Client: One glutamate on an exposed loop of this Ramlibacter phosphoglycerate mutase is ringed by residues of my antibody Fv. What should I know before changing anything?

The target: MTRLLLLRHAAHDLAGRALAGRLPGLGLNALGRQQAQALVEPLLRQSVQVVCASPQQRARETALPLANRLGVEVAVAPEFDEIDFGEWTGQEFGQVRDRHPGLWDGWVHRRSQATPPGGEPFARVAERVQAGVQRLAREHPDEVVLVASHADVIKATLATHLGLSLDRLEGFEIACGSLSVLEVGAQGSQVKLVNGVYF

The starting Fv: VH: EVQLQQSGPVLVKPGASVKISCKASGYTLKYSNSHWVRQSNGKSLEWIGRIEIHSGKTSYKHNFKDKASLTVDKSSSTAYMELHSLTSEDSAVYYCARLTLRYWGQGTTLTVSS VL: QAVVTQESALTTSPGETVTLTCRSSTGAAANDALANWVQEKPDHLFTGLIAGTSDRFPGVPARFSGSLIGDKAALTITGAQTEDEAIYFCALDSGTDIVFGGGTKLTVL

Predicted starting complex, target first:
Amino acid sequence: MTRLLLLRHAAHDLAGRALAGRLPGLGLNALGRQQAQALVEPLLRQSVQVVCASPQQRARETALPLANRLGVEVAVAPEFDEIDFGEWTGQEFGQVRDRHPGLWDGWVHRRSQATPPGGEPFARVAERVQAGVQRLAREHPDEVVLVASHADVIKATLATHLGLSLDRLEGFEIACGSLSVLEVGAQGSQVKLVNGVYF
Amino acid sequence: EVQLQQSGPVLVKPGASVKISCKASGYTLKYSNSHWVRQSNGKSLEWIGRIEIHSGKTSYKHNFKDKASLTVDKSSSTAYMELHSLTSEDSAVYYCARLTLRYWGQGTTLTVSS
Amino acid sequence: QAVVTQESALTTSPGETVTLTCRSSTGAAANDALANWVQEKPDHLFTGLIAGTSDRFPGVPARFSGSLIGDKAALTITGAQTEDEAIYFCALDSGTDIVFGGGTKLTVL
């Protein structure tokens, strides 16, 4: 049984305003750095043994204080990278909606079929996170693995294991610095926590 | 306390290969990387690559892909770097480092001389 | 690949605050990379001070702090001590590659 702790990166300046995507240079803001430090003690109580992160600076930065405290290094897990938003990268939500209302409607209501222009199909995100879950379960049997990642990536991961349509991801939230927990074993999986902020 | 002990200085002729070791003591954490760095002229530092102690997975800086081969003995927490086809330009002090460059070995002086 | 630039030398006095900077030619210090700071003391004694731009390793004196200032990573020593005389390297870690700066020789007089 592998216990996956899915941590959304801590706060940055575009959270809640714009599609940050894979914008270069978007690290944690001052609040986010405080959140990353404050996460160390709660995460130690989860008995984390392995620390992984998305390639994005903000995700690696969020995981690093815990890894330093544990005396381990952050391993990069490309399967849990943020979606490539293509042409939408860095744009505010309202600008995308106003310029591409049909594509935005599909993004909100038909995510399973959505592809940002020049970007990554969301169905591919769902495929790679599932491959990532399977890989981590094989490599870390009976271990507790932290994965610092992104809201939509964590949602895709949880939706698969809950049997939730990818078209219904707007039905729940994954906040910055929140913890979601997935257990994976030979007989199946169980979601143990969604969007925990006082864990 | 954590110590990284490297193998001693090496003098070889051009074209040779050498293998440098880095053994950790006082610290045996499974999930660390051994980074390798060289210092030329006593000033410039170059990252060569890293190896994950637990998996043996390697990553190399592009210009060192054919120069260096990294391996690990997981049971002893010892990392190795083999350097191939040595030239005088490879003469430098070679370091191992662990835990995101927190701990460093004492260095191994490599001299390539005809 | 990116060139990482540091001041070649700085001089300060005991008790003073000094800031060392680290800039990538591509802006990566502020953009995609996490800055690590490493101290080299005489006889090739290297020790990590800061990882992840601002996370001080356990046991490193609190007078050392890391931050971003504009497009630069910065190492600040608040209340410098004579034992802080050393060469300080910045290492920019993109997750796939690490690029070192040329090092800053700090003299404390």
């Amino acid at each position: 049984m592998t216990r996956l702790l899915l941590l959304r990166h801590a706060a940055h300046d575009l959270a809640g305003r714009a599609l940050a995507g894979r914008l270069p240079g978007l690290g944690l803001n001052a609040l986010g750095r405080q959140q990353a430090q404050a996460l160390v003690e709660p995460l130690l109580r989860q008995s984390v043994q392995v620390v992984c992160a998305s390639p994005q600076q903000r995700a690696r930065e969020t995981a690093l204080p815990l890894a330093n405290r544990l005396g381990v290094e952050v391993a990069v897990a490309p399967e849990f990278d943020e979606i490539d938003f293509g042409e939408w990268t860095g744009q505010e939500f309202g600008q995308v909606r106003d310029r591409h209302p049909g594509l935005w409607d599909g993004w909100v209501h038909r995510r399973s079929q959505a592809t940002p222009p020049g970007g990554e199909p969301f169905a591919r995100v769902a495929e790679r996170v599932q491959a990532g879950v399977q890989r981590l379960a094989r490599e870390h049997p009976d271990e507790v693995v932290l994965v610092a990642s992104h809201a939509d990536v964590i949602k895709a991961t949880l939706a698969t294991h809950l049997g939730l349509s990818l078209d219904r991801l707007e039905g729940f939230e994954i906040a910055c610095g929140s913890l979601s927990v997935l257990e994976v074993g030979a007989q199946g999986s169980q979601v143990k926590l969604v969007n925990g902020v006082y864990f | 306390e954590v110590q990284l002990q490297q193998s001693g200085p090496v003098l070889v002729k051009p074209g040779a290969s050498v293998k440098i070791s880095c053994k950790a003591s006082g610290y045996t954490l499974k999930y660390s990387n051994s980074h390798w760095v060289r210092q030329s002229n006593g000033k410039s530092l170059e990252w060569i690559g890293r190896i994950e102690i637990h998996s043996g997975k390697t990553s190399y800086k592009h210009n060192f892909k054919d120069k260096a081969s990294l391996t690990v003995d997981k049971s002893s927490s010892t990392a190795y770097m083999e350097l191939h086809s040595l030239t005088s330009e490879d003469s430098a002090v070679y370091y191992c480092a662990r835990l995101t460059l927190r701990y460093w070995g004492q260095g191994t002086t490599l001299t390539v001389s005809s | 690949q990116a060139v990482v630039t540091q001041e070649s030398a700085l001089t300060t006095s005991p008790g003073e605050t000094v800031t060392l900077t680290c800039r990538s030619s591509t802006g990566a210090a502020a953009n995609d990379a996490l800055a690590n700071w490493v101290q080299e003391k005489p006889d090739h004694l290297f020790t990590g001070l800061i990882a992840g731009t601002s996370d001080r390793f356990p046991g490193v004196p609190a007078r050392f702090s890391g931050s971003l200032i504009g497009d630069k990573a910065a190492l600040t020593i608040t209340g410098a001590q004579t034992e802080d005389e050393a060469i300080y390297f910045c290492a920019l870690d993109s997750g796939t590659d690490i690029v070192f700066g040329g090092g800053t020789k700090l003299t404390v007089l």

Consultant: That is Glu73, hydrogen-bonded by CDR-H1 and CDR-H3, while VL lies along neighboring helices and a loop. Every structure and outcome here is a computed prediction, with nothing measured. Numbering runs sequentially along each chain; binder residues carry VH or VL, and the rest are the target's. Each trial is compared with the baseline, the best design so far.

Client: What is the predicted binding consequence of VL N31M?

Consultant: None. In CDR-L1, VL Asn31 rests on Gly25 and pairs backbones with Leu26. Methionine instead makes a backbone hydrogen bond to Gln57, apparently an even trade. The baseline stays.

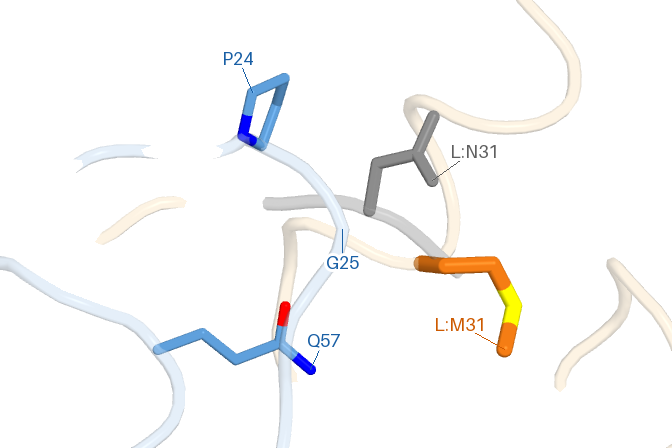
VL N31M near Pro24, Gly25 and Gln57, with the old side chain gray, the new one orange and target residues blue. These views use one predicted model apiece and draw its polar contacts as dashes; the description keeps to bonds found in a majority of the models.

Client: True or false: VH H54F is predicted to outperform the baseline.

Consultant: True. VH His54 in CDR-H2 has no lasting contact, whereas phenylalanine lies against Glu139 and His140. Burying that nonpolar ring seems to outweigh losing the salt bridge from VH Lys30 to Glu143. This becomes the baseline.

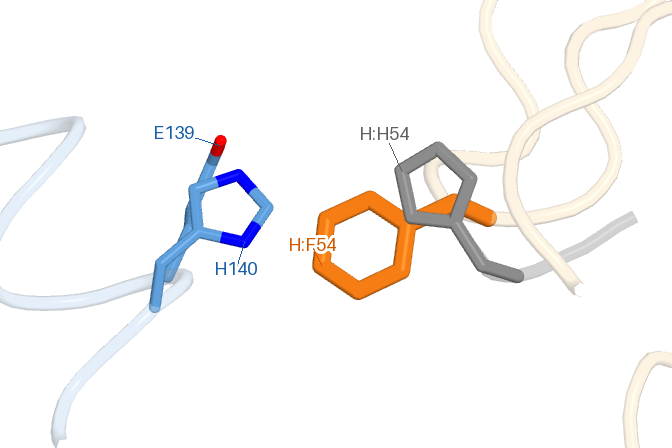
VH H54F beside Glu139 and His140.

Client: Should I prioritize VL D55Y?

Consultant: No, predicted binding falls sharply. VL Asp55 in CDR-L2 hydrogen-bonds to Gln37 and Asn68. Tyrosine covers Leu64, Pro65 and Asn68 but makes neither bond, and CDR-H1 loses backbone bonds to Glu73. A small polar group seems to suit these amides better than a ring.

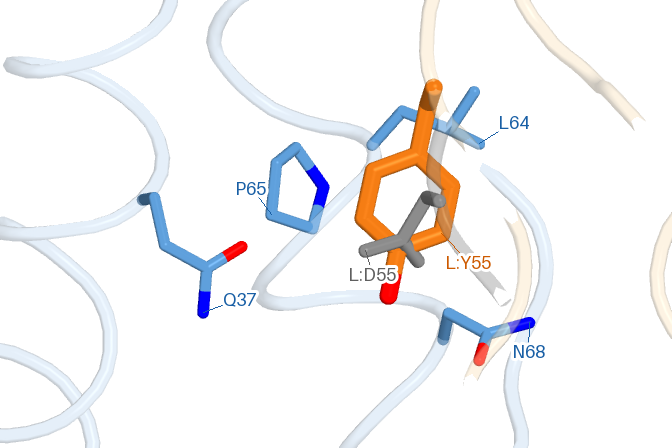
VL D55Y with Gln37, Leu64, Pro65 and Asn68.

Client: Describe the change in predicted affinity from VH Y31V/N33R.

Consultant: It falls steeply. VH Tyr31 nestles against Val50, Val72, His140 and Glu143, hydrogen-bonding to the last two, and both it and VH Asn33 bond to Glu73 through their backbones. The variant has no reliably modeled placement, so its contacts are unknown and neither mutation can be singled out.

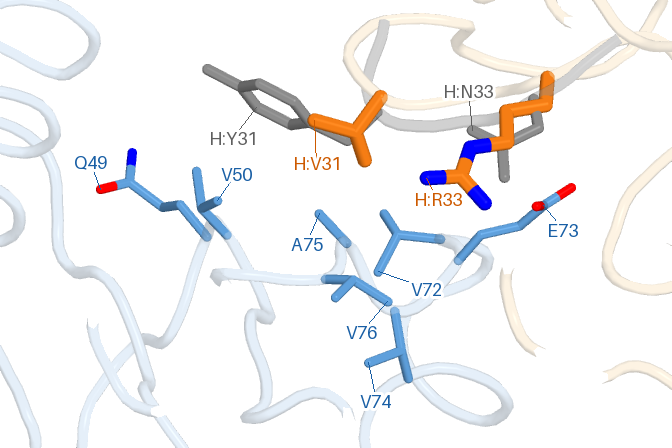
VH Y31V/N33R near Val50, Val72, Glu73 and Ala75.

Client: In which direction does VH L29F/Y31Q push predicted binding?

Consultant: Downward. VH position 29 makes no consistent contact either way. VH Gln31 bonds to the backbones of Val51 and Glu73 and touches Ala75, but abandons the tyrosine's pocket, and VH Phe54 slips off His140. The missing ring is a plausible cause, though not an isolated one.

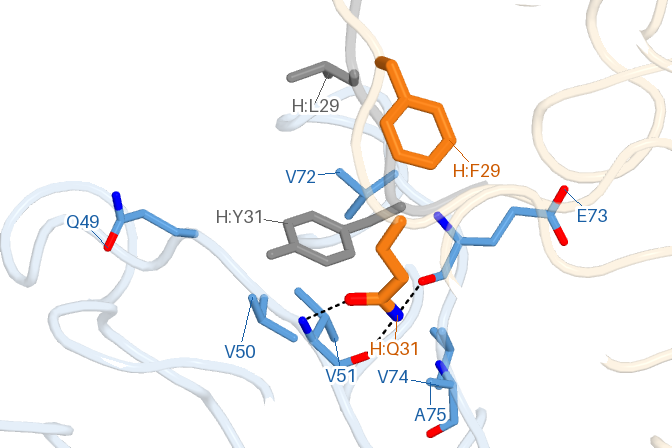
VH L29F/Y31Q near Val50, Val51, Glu73 and Ala75.

Client: How would binding be expected to shift with VH S32R/L99S?

Consultant: It would likely weaken greatly. VH Leu99 in CDR-H3 covers Gly71 and Val72 and bonds to Glu73 through its backbone; serine offers only a bond to Gly71's backbone. VH Arg32 also reaches Gly71, where serine merely grazed Glu73. CDR-H1 loses backbone bonds to Glu73, so the new polar contacts seem a poor substitute for the original fit.

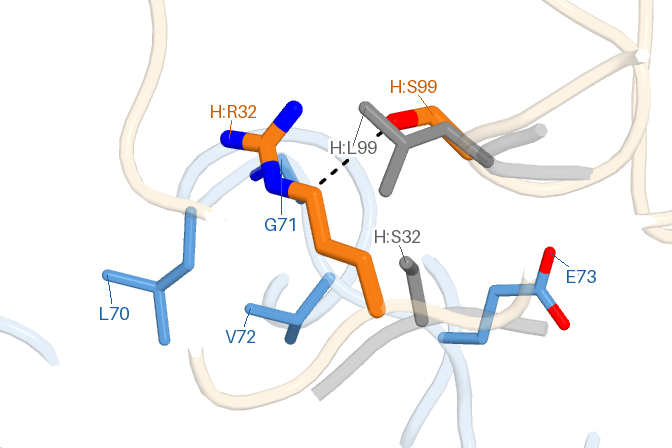
VH S32R/L99S along Leu70, Gly71, Val72 and Glu73.

Client: A verdict on the predicted effect of VH N33Y/VL S94D?

Consultant: Decline, and a large one. VH Tyr33 leans on Glu73 and Ala75 without the asparagine's backbone bond to Glu73. VL position 94 in CDR-L3 only brushes Arg60 either way, so the added charge finds no salt bridge. VH Tyr31 also loses its bond to His140, and VH Phe54 leaves Glu139. This trial cannot apportion the blame.

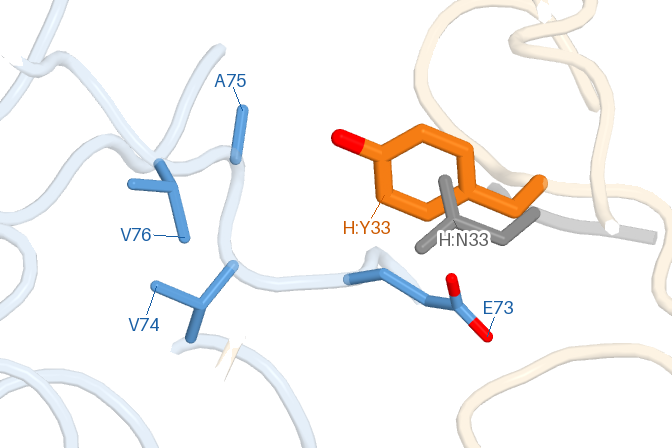
VH N33Y beside Glu73, Val74, Ala75 and Val76.

Client: True or false: VL F57T is predicted to beat the baseline.

Consultant: False, it would underperform badly. VL Phe57 in CDR-L2 rests on Asn68, and the shorter threonine loses touch with the target. VH Arg102 engages Asn68 instead, while VH Tyr31 loses its bond to His140. The ring may help seat the whole Fv.

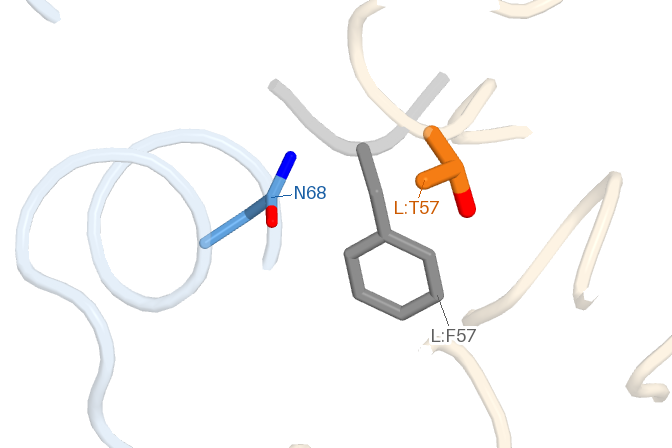
VL F57T beside Asn68.

Client: Is VH Y31R/VL A33S one to prioritize?

Consultant: No, predicted binding drops a long way. VH Arg31 still touches Val50 and Val72 and forms a salt bridge with Glu143, but loses His140 and the backbone pairing with Glu73. VH Phe54 leaves His140 too. VL position 33 only skims Gln57 either way, so I suspect that charge cannot replace the tyrosine's shape.

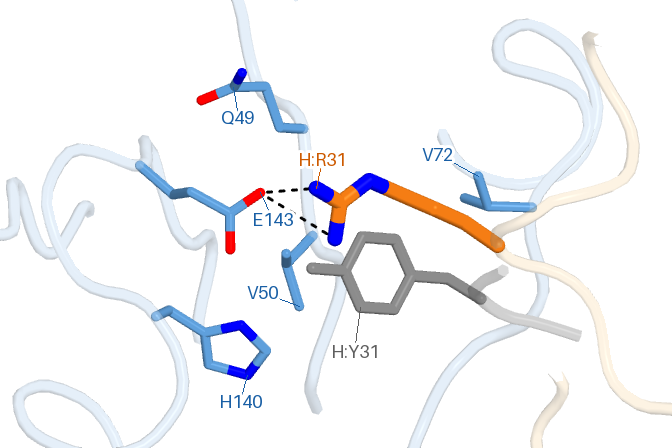
VH Y31R among Val50, Val72, His140 and Glu143.

Client: What happens to predicted affinity with VL A29V/D32N?

Consultant: It rises, and both mutations join the baseline. VL position 29 stays clear of the target. VL Asp32 lightly touches Pro24, Gly25 and Gln57, and asparagine just the latter two. The contacts don't explain the gain.

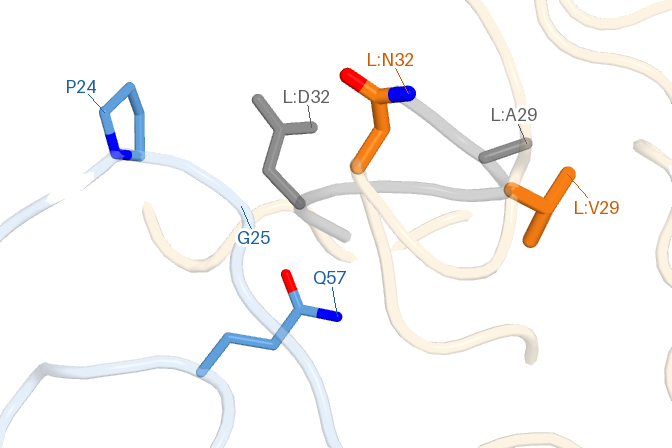
VL A29V/D32N near Pro24, Gly25 and Gln57.

Client: Which way does VH R102M push predicted binding?

Consultant: Downward. VH Arg102 in CDR-H3 only grazes Asn68, and methionine makes no stable contact. So faint a contact explains little, though the positive charge may help near this acidic site.

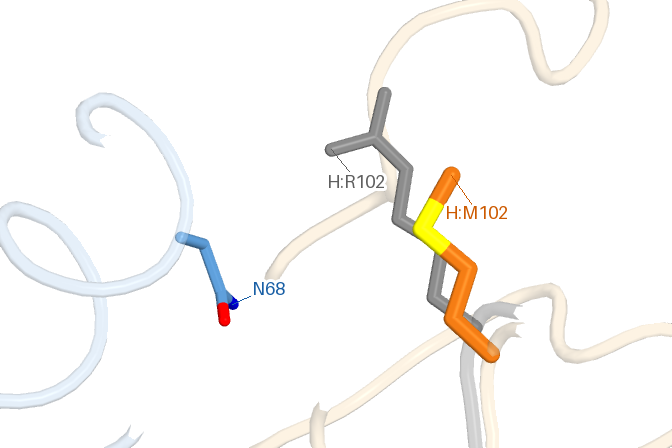
VH R102M near Asn68.

Client: How would predicted binding shift with VH N33Y/E52Y?

Consultant: It would probably strengthen, making this the baseline. VH Tyr33 gives up the asparagine's side-chain bond to Glu73 but keeps the backbone one, lies over Glu73 and Ala75, and bonds to Val76's backbone. In CDR-H2, VH Tyr52 settles on Ala75, where glutamate hardly reached Val76. VH Tyr31 loses its bond to His140, but VL Asp93 gains a salt bridge and VL Ser94 a backbone bond with Arg60. Since VH N33Y fares poorly alongside VL S94D, its context evidently matters; here the two rings may cover the small alanine together.

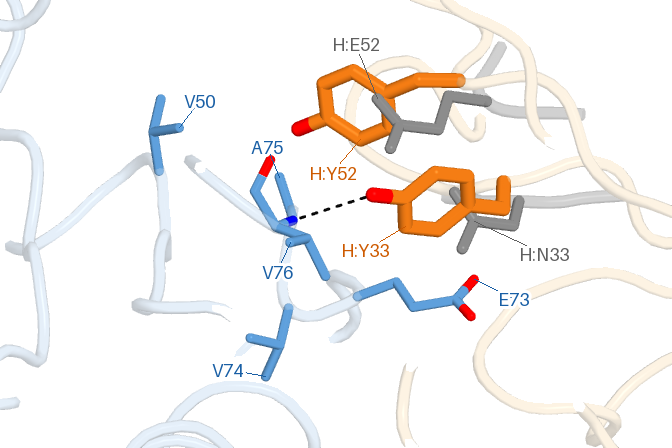
VH N33Y/E52Y around Glu73, Ala75 and Val76.

Client: Sum up the prediction for VL N32T/D55F.

Consultant: Decline. VL Thr32 keeps only a light touch on Gln57. VL Phe55 meets Asn68 but loses the aspartate's bond to Gln37 and its contact with Pro65, and VH Tyr31 comes off His140. This echoes VL D55Y, although the threonine may contribute.

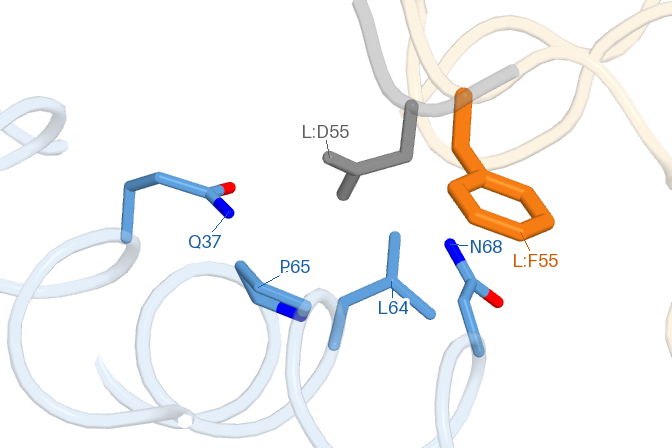
VL D55F with Gln37, Leu64, Pro65 and Asn68.

Client: True or false: VL V29F/N32Q should outperform the baseline.

Consultant: False, they are predicted to roughly tie, so the baseline stays. VL Phe29 loses the valine's faint contact with Gln57. VL Gln32 gains a backbone bond to Gln57 as VL Ala30 loses its own, so the bond seems simply to move along the loop.

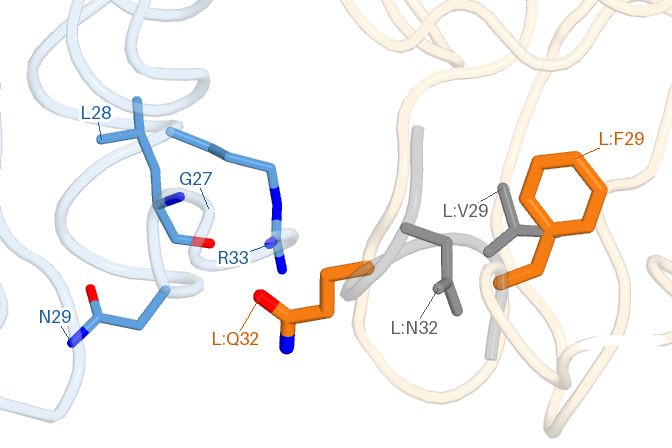
VL V29F/N32Q near Gly27, Leu28, Asn29 and Arg33, with the old binder laid onto the new pose.

Client: Should I prioritize VH Y52M/VL L34W?

Consultant: No, predicted binding falls heavily. VH Met52 still touches Ala75. In CDR-L1, VL Trp34 spreads over Arg60, Glu61 and Leu64, where leucine meets only Glu61, and VH Lys57 ends up near the like-charged Arg135. Repulsion, added bulk or the lost tyrosine could each be responsible.

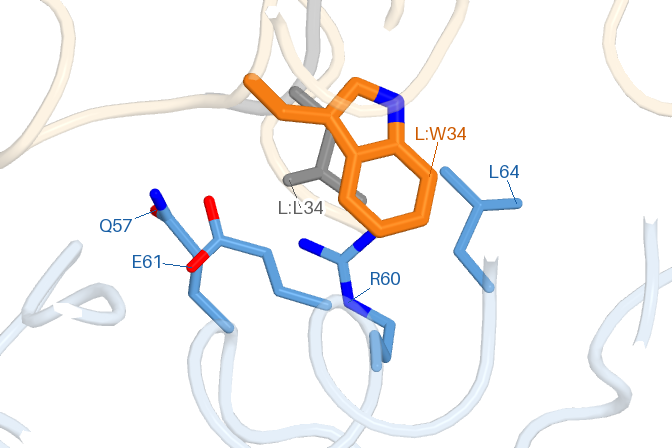
VL L34W against Gln57, Arg60, Glu61 and Leu64.

Client: Describe the change in predicted affinity from VH S32Y/H35Y.

Consultant: It falls. Both tyrosines press on Glu73, and VH Tyr35 keeps the hydrogen bond that histidine makes there. VH Tyr27 and VH Thr100 add bonds to Gly71 and Glu73, respectively, but VL Asp93 loses its salt bridge with Arg60 and VL Asp55 leaves Pro65. Extra bulk around Glu73 may tilt VL away from its helices.

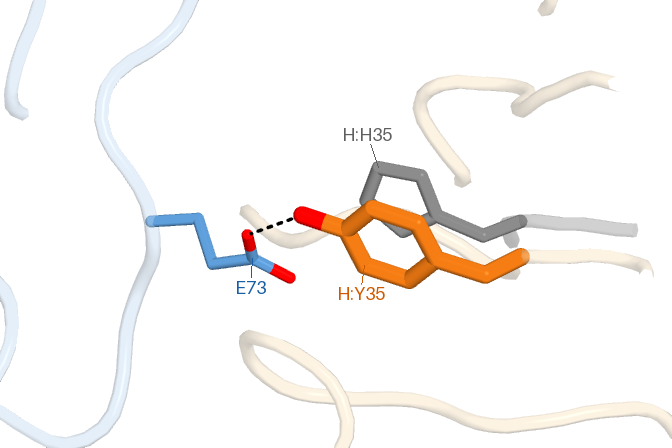
VH S32Y/H35Y, showing VH position 35 beside Glu73.

Client: Which design comes out best overall?

Consultant: The one carrying VH N33Y/E52Y/H54F and VL A29V/D32N. It is predicted to bind far better than the start, with a confidently modeled interface.

Its sequence: VH: EVQLQQSGPVLVKPGASVKISCKASGYTLKYSYSHWVRQSNGKSLEWIGRIYIFSGKTSYKHNFKDKASLTVDKSSSTAYMELHSLTSEDSAVYYCARLTLRYWGQGTTLTVSS VL: QAVVTQESALTTSPGETVTLTCRSSTGAVANNALANWVQEKPDHLFTGLIAGTSDRFPGVPARFSGSLIGDKAALTITGAQTEDEAIYFCALDSGTDIVFGGGTKLTVL

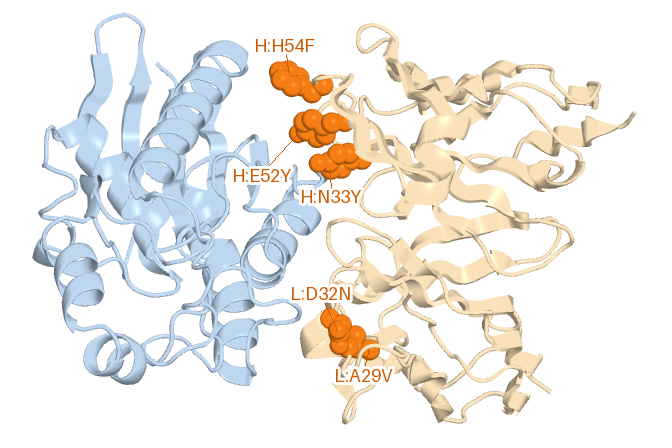
The final complex, with the target pale blue, the binder pale orange and side chains that differ from the start as orange spheres.

Client: So what does this target want from a binder?

Consultant: The predictions favor a close fit around Glu73, with backbone bonds from VH Tyr31, VH Tyr33, VH Leu99 and VH Thr100 and a side-chain bond from VH His35. Around it they favor aromatic and nonpolar cover: VH Tyr31 on Val50, Val72 and His140, with a bond to Glu143; VH Tyr33 and VH Tyr52 together on Ala75; VH Phe54 on Glu139 and His140; and VH Leu99 on Gly71 and Val72.

Along the helices, they favor small acidic side chains, VL Asp55 at Gln37 and VL Asp93 at Arg60, with VL Leu34 on Glu61. VL Phe57 and VH Arg102 are worth keeping, though neither is a firm contact in the final model. VL positions 29, 31 and 32 seem more tolerant.

The models argue against a ring at VL 55 and, less directly because the mutations are paired, against replacing VH Tyr31, shrinking VH Leu99, or enlarging VH 32, VH 35 or VL 34. Above all, avoid adding contacts in one spot at the cost of the fit elsewhere.